# Nanobody mutations against a cyanobacterial pentapeptide repeat protein

Target, a pentapeptide repeat protein from Cyanophyceae: MSETAEDALSNPTITDPAELLQRHAAGEREFMGVDLSGADLQKVNLRGAELSYAELGMADLGGADLRGVDFSYANLNGANLAQADLRGAILMGTNLQSANLSQALLENADYDDSTRFPHDFDPIAAGMKPLATDLPS

Starting nanobody, numbered sequentially along the chain: QVQLQESGGGLVQAGGSLRLSCAASGTTSSIKHEGWYRQAPGKERELVAGINRDGYTYYADSVKSRFTISRDNAKNTVYLQMNSLKPEDTAVYYCAAFAISDRRILYWGQGTQVTVSS

Predicted starting complex, target first:
């Protein structure tokens, strides 16, 4: 029996991609903290999902519809996001180190100074927007 | 509009502990995530820990097991318990709140100095 604090959180841990997709198709959007590391999620529809704090390292999200997804503080280290649609996503504090973002659509996705991008990636050239702040520039 | 007020910084010896507080006021129902950031002299600001209202947390590797972020939802106050402090933890610590209402905004506190002496 697991007694960790993560096991006590309000969302049960989802580790099966099919379960995630069934619940999303049924209209659920709150998937905070799920552990789908290494999962095959190619070409899935997860539009608008709340995937903050999720573990998605090395997951294959190639070609997925991820428009408007909240990836705040999510771990996508080494994930495949080639040709994924991330327009309007929230990538605040997201770990995208070593991720494959080739041909991803990133227009109007938000990032901040804590977002970790792959080597040689330029978020401004990709059409991403730095998160607005209350600090004067 | 969200306002953030930090407290709890100060001078502490290595191995000691401090507890930082960040009280949020204004349109606090719009807050989705809160976090602590720090900036040492001559270094870039770095994310230390994050939390939301449901208790999900994030920690930078450098502070895992030593720092604990928590939230009192009734008081709209976020805490950072910092144990086993090292001189390397010396920095200005900033509270930040990410809010969504008519737009997405990251609000910042003014910062509080933490100094860890050897």
């Amino acid at each position: 029996m697991s007694e960790t604090a993560e096991d006590a959180l309000s969302n049960p841990t989802i580790t099966d991609p099919a379960e995630l997709l069934q619940r999303h198709a049924a209209g659920e959007r709150e998937f905070m903290g799920v552990d789908l590391s290494g999962a095959d999620l190619q070409k899935v529809n997860l539009r608008g999902a709340e995937l903050s704090y999720a573990e998605l390292g090395m997951a294959d999200l190639g070609g997925a519809d991820l428009r408007g997804v909240d990836f705040s503080y999510a771990n996508l280290n080494g994930a495949n996001l080639a040709q994924a649609d991330l327009r309007g996503a929230i990538l605040m504090g997201t770990n995208l180190q070593s991720a494959n973002l080739s041909q991803a659509l990133l227009e109007n996705a938000d990032y901040d100074d804590s977002t970790r991008f792959p080597h040689d990636f330029d978020p401004i050239a990709a059409g991403m927007k730095p998160l607005a702040t209350d600090l004067p520039s | 509009q969200v306002q953030l007020q930090e407290s709890g910084g100060g001078l502490v010896q290595a191995g000691g502990s401090l507890r930082l507080s960040c009280a949020a006021s204004g349109t606090t129902s719009s807050i989705k995530h809160e976090g602590w950031y720090r900036q040492a002299p001559g270094k870039e600001r770095e994310l230390v820990a994050g939390i939301n209202r449901d208790g999900y947390t994030y920690y930078a590797d450098s502070v895992k097991s030593r720092f604990t972020i928590s939230r009192d939802n009734a008081k709209n106050t976020v805490y950072l318990q910092m144990n086993s402090l090292k001189p390397e933890d010396t920095a200005v610590y900033y509270c930040a709140a990410f809010a969504i209402s008519d737009r997405r905004i990251l609000y910042w506190g003014q910062g509080t100095q933490v100094t860890v002496s050897s």

All structures and effects on binding described here are computed, not measured.

## Aromatic positions and their neighbors in the CDRs

Step 1 makes Y56M in CDR2 and is strongly disfavored by the calculation. Binder Tyr56 packs against target Leu9, Met32, Gly33 and Tyr53, and hydrogen-bonds to the backbone of Asn11 and Met32. Methionine, with neither ring nor hydroxyl, holds no lasting contact. Binder Asn52 picks up target Met32, but binder Lys32 loses its salt bridge to target Glu50, and binder His33 lets go of target Tyr53.

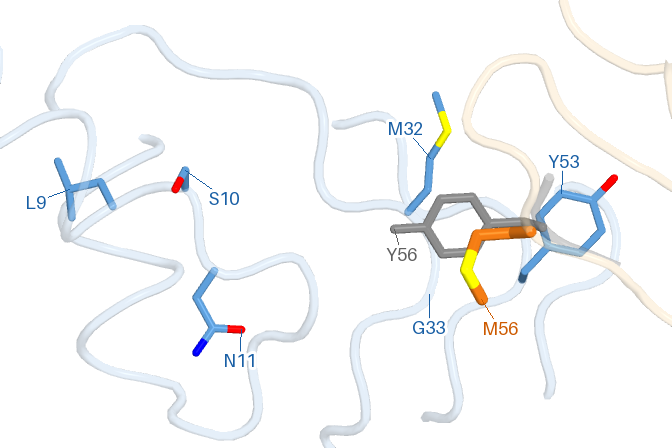
Y56M near target Asn11, Met32 and Tyr53, with the old side chain gray, the new one orange and target residues blue. Only one of the repeated predictions is pictured each time, with dashes for its possible hydrogen bonds; the text follows the consensus of the predictions, so the two can differ.

In step 2, I51F in CDR2 and Y107H in CDR3 are together heavily disfavored. Binder Ile51 makes a backbone hydrogen bond to target Tyr53, and binder Tyr107 rests on target Asp134. The variant cannot be placed reliably, and either mutation could be responsible.

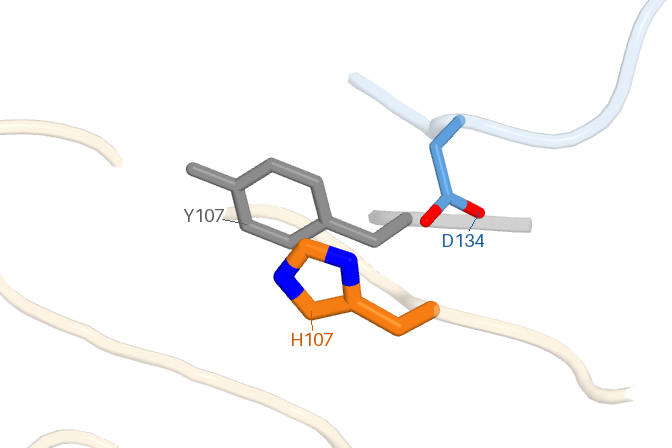
Y107H beside target Asp134.

Step 3 pairs Y56F with L106M in CDR3, which the calculation disfavors by a wide margin. Binder Phe56 still covers target Met32, Gly33 and Tyr53, but loses Leu9 and the hydrogen bonds. Binder Met106 keeps the leucine's packing on target Leu131 and its backbone bonds to Ala132 and Asp134, while adding contacts with Met92 and Thr133. The missing hydroxyl is a plausible cost, though the two effects are not separated.

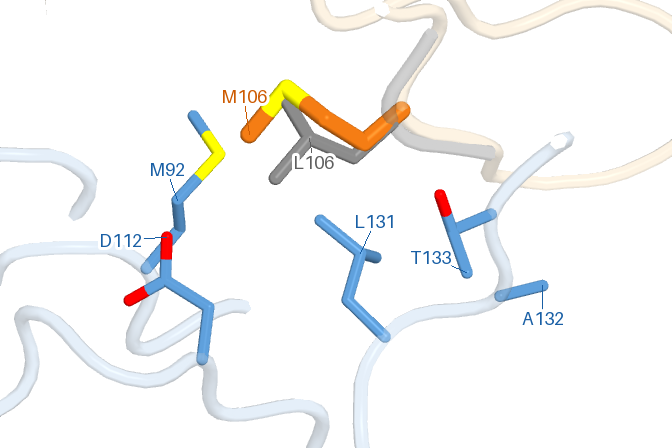
L106M among target Met92, Leu131, Ala132 and Thr133.

H33Y in CDR1 and L106S, combined in step 4, are also strongly disfavored. Binder His33 hydrogen-bonds to target Tyr53 and nestles among Tyr53, Ser72, Tyr73 and Met92. Tyrosine may be too large there, while serine would remove the nonpolar surface that binder Leu106 offers target Leu131. No dependable pose emerges to test either idea.

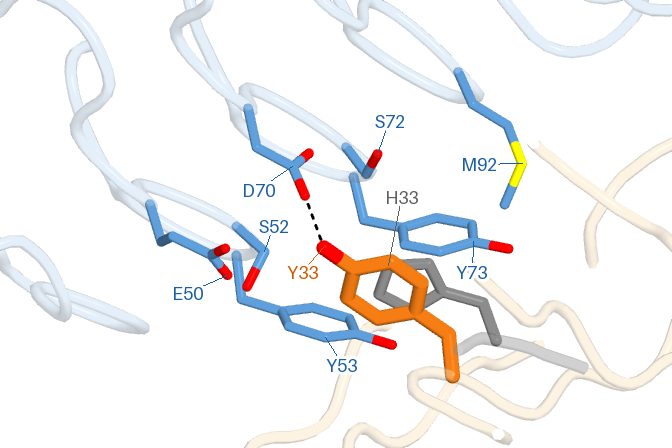
H33Y with target Tyr53, Ser72, Tyr73 and Met92.

The calculation sharply disfavors step 5, Y56D with Y58H, both in CDR2. Binder Asp56 reaches target Asn11 and Met32 but leaves Tyr53, while binder His58 keeps target Tyr53 and gives up Tyr73. Binder framework residues Tyr37 and Leu47 gain contacts with these target tyrosines, yet CDR1 suffers the same losses as in step 1. Shrinking both rings' worth of packing seems to shift the binder.

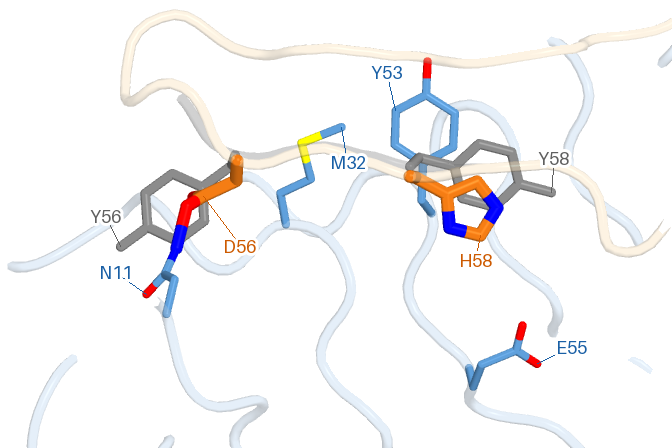
Y56D and Y58H near target Asn11, Met32 and Tyr53, with the old binder laid onto the new pose.

Step 6, Y56I alone, is strongly disfavored and yields no credible pose. A branched aliphatic side chain can reproduce neither the tyrosine's flat face nor its hydrogen bonds, which suggests that hydrophobicity alone is insufficient beside target Met32 and Gly33.

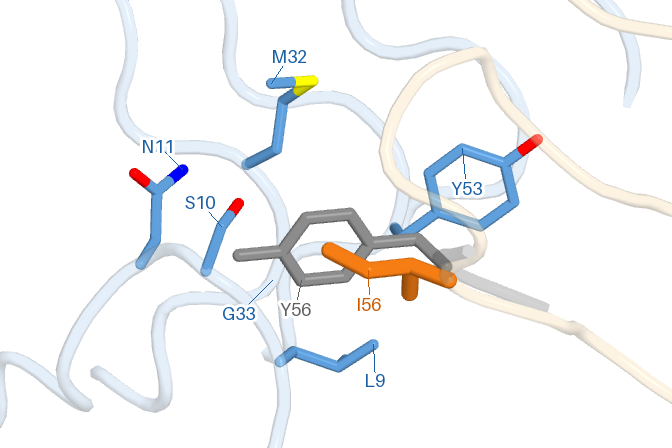
Y56I near target Met32, Gly33 and Tyr53, with the variant laid onto the earlier design's pose.

## The rim of the CDR1 and CDR2 contact

Step 7 introduces E34R in CDR1 and T57E in CDR2, and the pair is heavily disfavored. Binder Glu34 only grazes target Tyr73, and the arginine finds no stable partner. Binder Glu57 brushes target Tyr53, as the threonine does, and also Glu6. Like charges may repel there, but such faint contacts do not explain so large a loss.

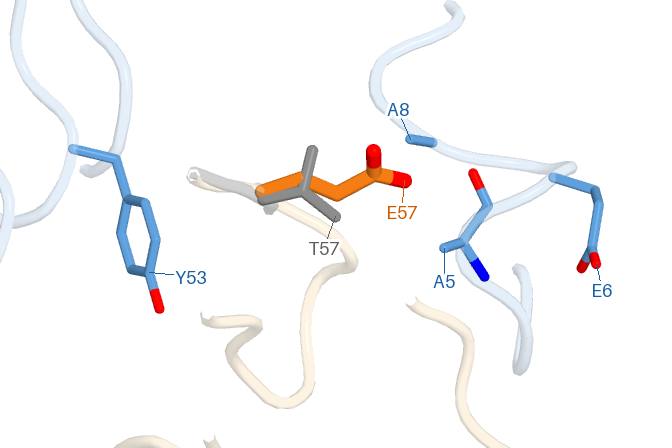
T57E near target Glu6 and Tyr53.

The calculation is essentially indifferent to N52S in CDR2, step 8. Binder Ser52 retains the asparagine's packing and backbone hydrogen bond with target Tyr53, and adds a contact with Met32. A main-chain bond can survive a change of side chain, which may explain the tolerance. The working design remains the starting sequence.

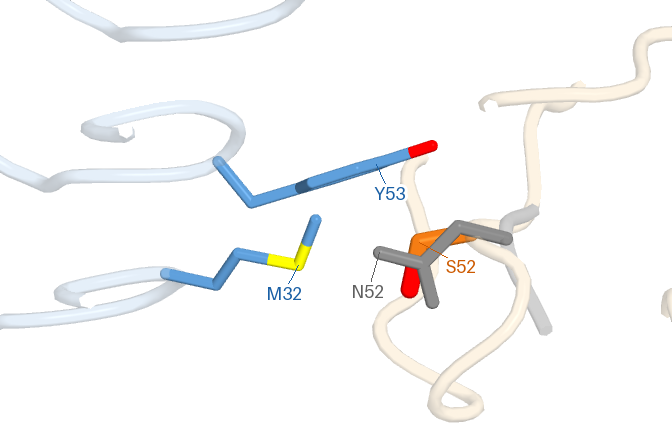
N52S beside target Met32 and Tyr53.

Step 9, D54H in CDR2, is favored by the calculation. Binder Asp54 lies close to the like-charged target Glu30, whereas histidine drops that negative charge and packs on target Met32. Relieved repulsion and added packing probably both help, even though binder Tyr56 slips off target Leu9. His54 enters the working design.

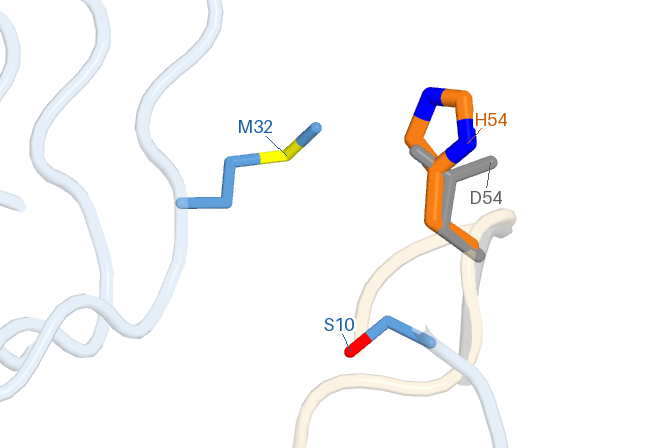
D54H with target Ser10 and Met32.

## CDR2 and CDR3 across the repeat face and the target's tail

In step 10, G50E at the start of CDR2 accompanies Y107G, and the result is strongly disfavored. Binder Gly50 lies just within reach of target Tyr53 and Tyr73, where a glutamate may not fit. Glycine at binder position 107 also removes the ring that lies on target Asp134. With the pose unresolved, the causes remain uncertain.

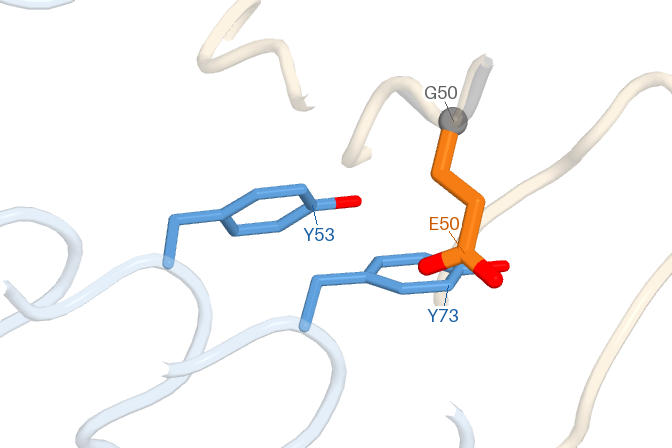
G50E by target Tyr53 and Tyr73, with the variant laid onto the earlier design's pose.

R104L in CDR3, step 11, is disfavored by a large margin. Binder Arg104 forms a salt bridge with target Asp110, hydrogen-bonds to the backbone of Gly88 and packs along Ile90. Leucine could supply only the packing, and the variant has no reliable pose, so the arginine's charged tip appears to anchor this loop.

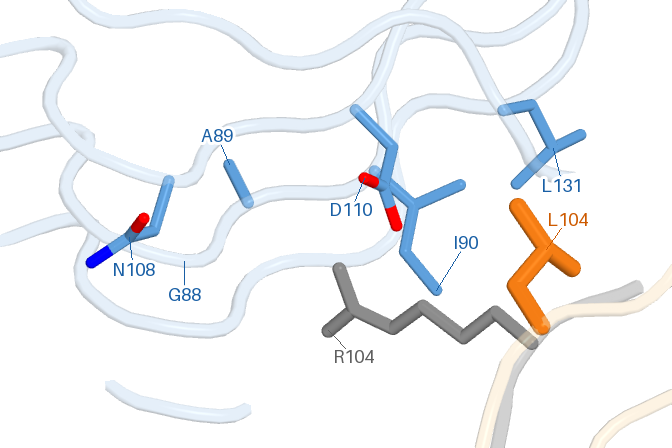
R104L near target Gly88, Ile90 and Asp110, with the variant laid onto the earlier design's pose.

Step 12 combines R104L with L106F, and the calculation again strongly disfavors the variant. No convincing pose shows whether a ring can replace binder Leu106 against target Leu131. Because R104L alone has the same effect, the step says little about phenylalanine.

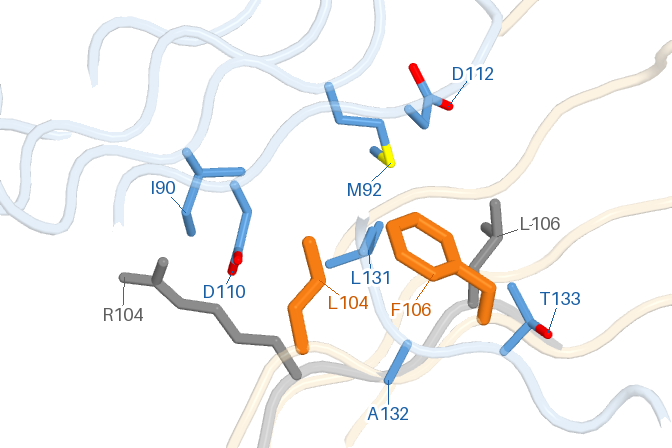
R104L and L106F near target Ile90, Asp110 and Leu131, with the variant laid onto the earlier design's pose.

Step 13, Y56F with Y107F, is disfavored. Binder Phe107 rests on target Asp134 just as the tyrosine does. Binder Phe56 keeps target Met32, Gly33 and Tyr53, but loses the hydrogen bond to the Met32 backbone and a contact with Glu6 present in the working design. The visible losses point to position 56, without isolating it.

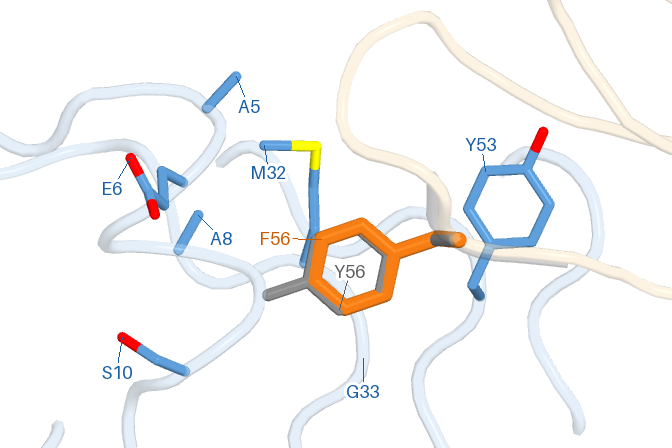
Y56F with target Glu6, Met32, Gly33 and Tyr53.

The calculation favors step 14, T57V with Y58R in CDR2. Binder Val57, like threonine, hardly meets target Tyr53. Binder Arg58 preserves the tyrosine's packing on target Tyr53 and Tyr73, and adds a salt bridge to Glu55 and a hydrogen bond to the Tyr73 backbone. Elsewhere, binder Tyr37 gains a hydrogen bond to target Tyr73, binder Leu106 and Trp108 bond to target Thr133, and binder Leu47 leaves target Ser114. Arginine's long, flat, charged side chain suits an aromatic patch with an acidic edge, but the gain belongs to the pair, and both join the working design.

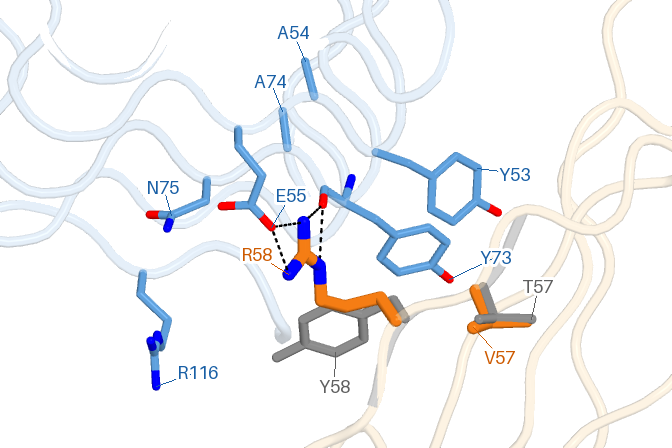
Y58R and T57V with target Tyr53, Glu55 and Tyr73.

Y56N and Y107M, made together in step 15, are disfavored. Binder Asn56 still touches target Met32 and Tyr53, but loses Gly33 and the bond to the Met32 backbone, perhaps because it is too short. Binder Met107 maintains the contact with target Asp134. A new hydrogen bond from binder Arg58 to the backbone of target Tyr53 does not compensate.

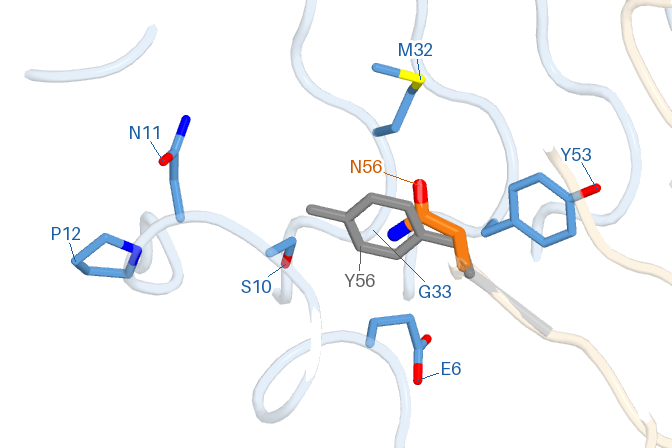
Y56N near target Met32, Gly33 and Tyr53.

Step 16 makes F98L and I105F in CDR3 and is favored by the calculation. Binder Leu98 stays on target Met92 and Leu131 but releases Ile90. Binder Phe105 spreads over target Ala132, Thr133 and Asp134, where the isoleucine now reaches only Thr133. Binder Arg45 gains target Leu135 and binder Arg58 bonds to the backbone of target Ala54, while binder His33 and Tyr107 lose target Tyr73 and Asp134, respectively. Broader coverage of the target's tail may explain the gain, although neither mutation is tested alone. Both are carried forward.

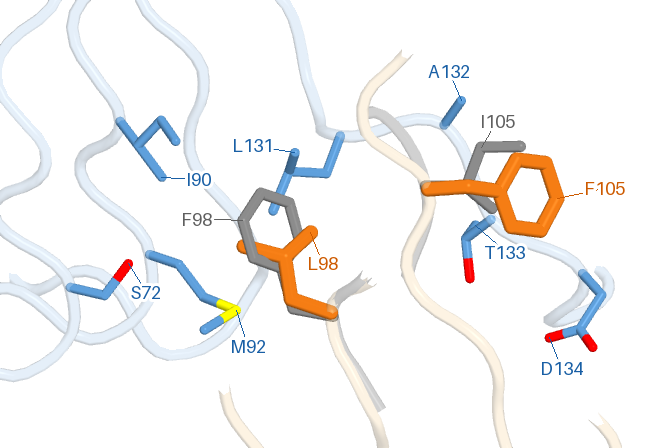
F98L and I105F with target Met92, Leu131, Ala132, Thr133 and Asp134.

H33S in CDR1, step 17, is strongly disfavored and leaves the pose uncertain. In the working design, binder His33 hydrogen-bonds to target Tyr53 and Asp70 while packing on Tyr53, Ser72 and Met92. Serine is polar, but probably too small to bridge these partners or fill the space between them.

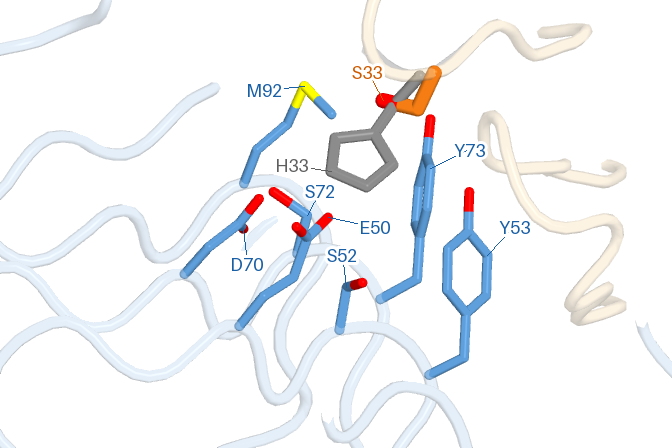
H33S near target Tyr53, Asp70, Ser72 and Met92, with the variant laid onto the earlier design's pose.

## The interface as a whole

The best design is that of step 16, carrying D54H, T57V, Y58R, F98L and I105F. The calculation favors it strongly over the start and models its interface with confidence.

Final nanobody: QVQLQESGGGLVQAGGSLRLSCAASGTTSSIKHEGWYRQAPGKERELVAGINRHGYVRYADSVKSRFTISRDNAKNTVYLQMNSLKPEDTAVYYCAALAISDRRFLYWGQGTQVTVSS

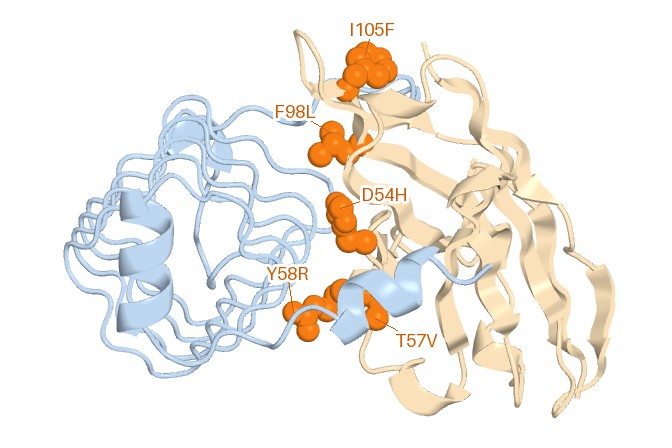
The final complex, with the target pale blue, the binder pale orange and side chains that differ from the start as orange spheres.

Around target Met32, Tyr53 and Tyr73, the predictions favor flat side chains that can also make polar contacts: histidine at binder position 33, tyrosine at 56 and, in combination with Val57, arginine at 58. Every variant replacing His33 or Tyr56 is disfavored, although the final model shows Tyr56 only packing, so its hydroxyl's role is uncertain. Binder position 52 accepts asparagine or serine.

The target's acidic residues are met by positive charges, with binder Lys32 at target Glu50, binder Arg58 at target Glu55 and binder Arg104 at target Asp110. Along the target's tail, from Leu131 to Leu135, the predictions favor the nonpolar binder combination of Leu98, Phe105 and Leu106, held by backbone hydrogen bonds from Leu106 and Trp108.

The predictions argue against an acid at binder position 54 near target Glu30, where histidine is preferred, and against leucine at 104, serine at 33 or an aliphatic side chain at 56. Acids at binder positions 50 and 57 also warrant caution, though each appears only alongside another mutation.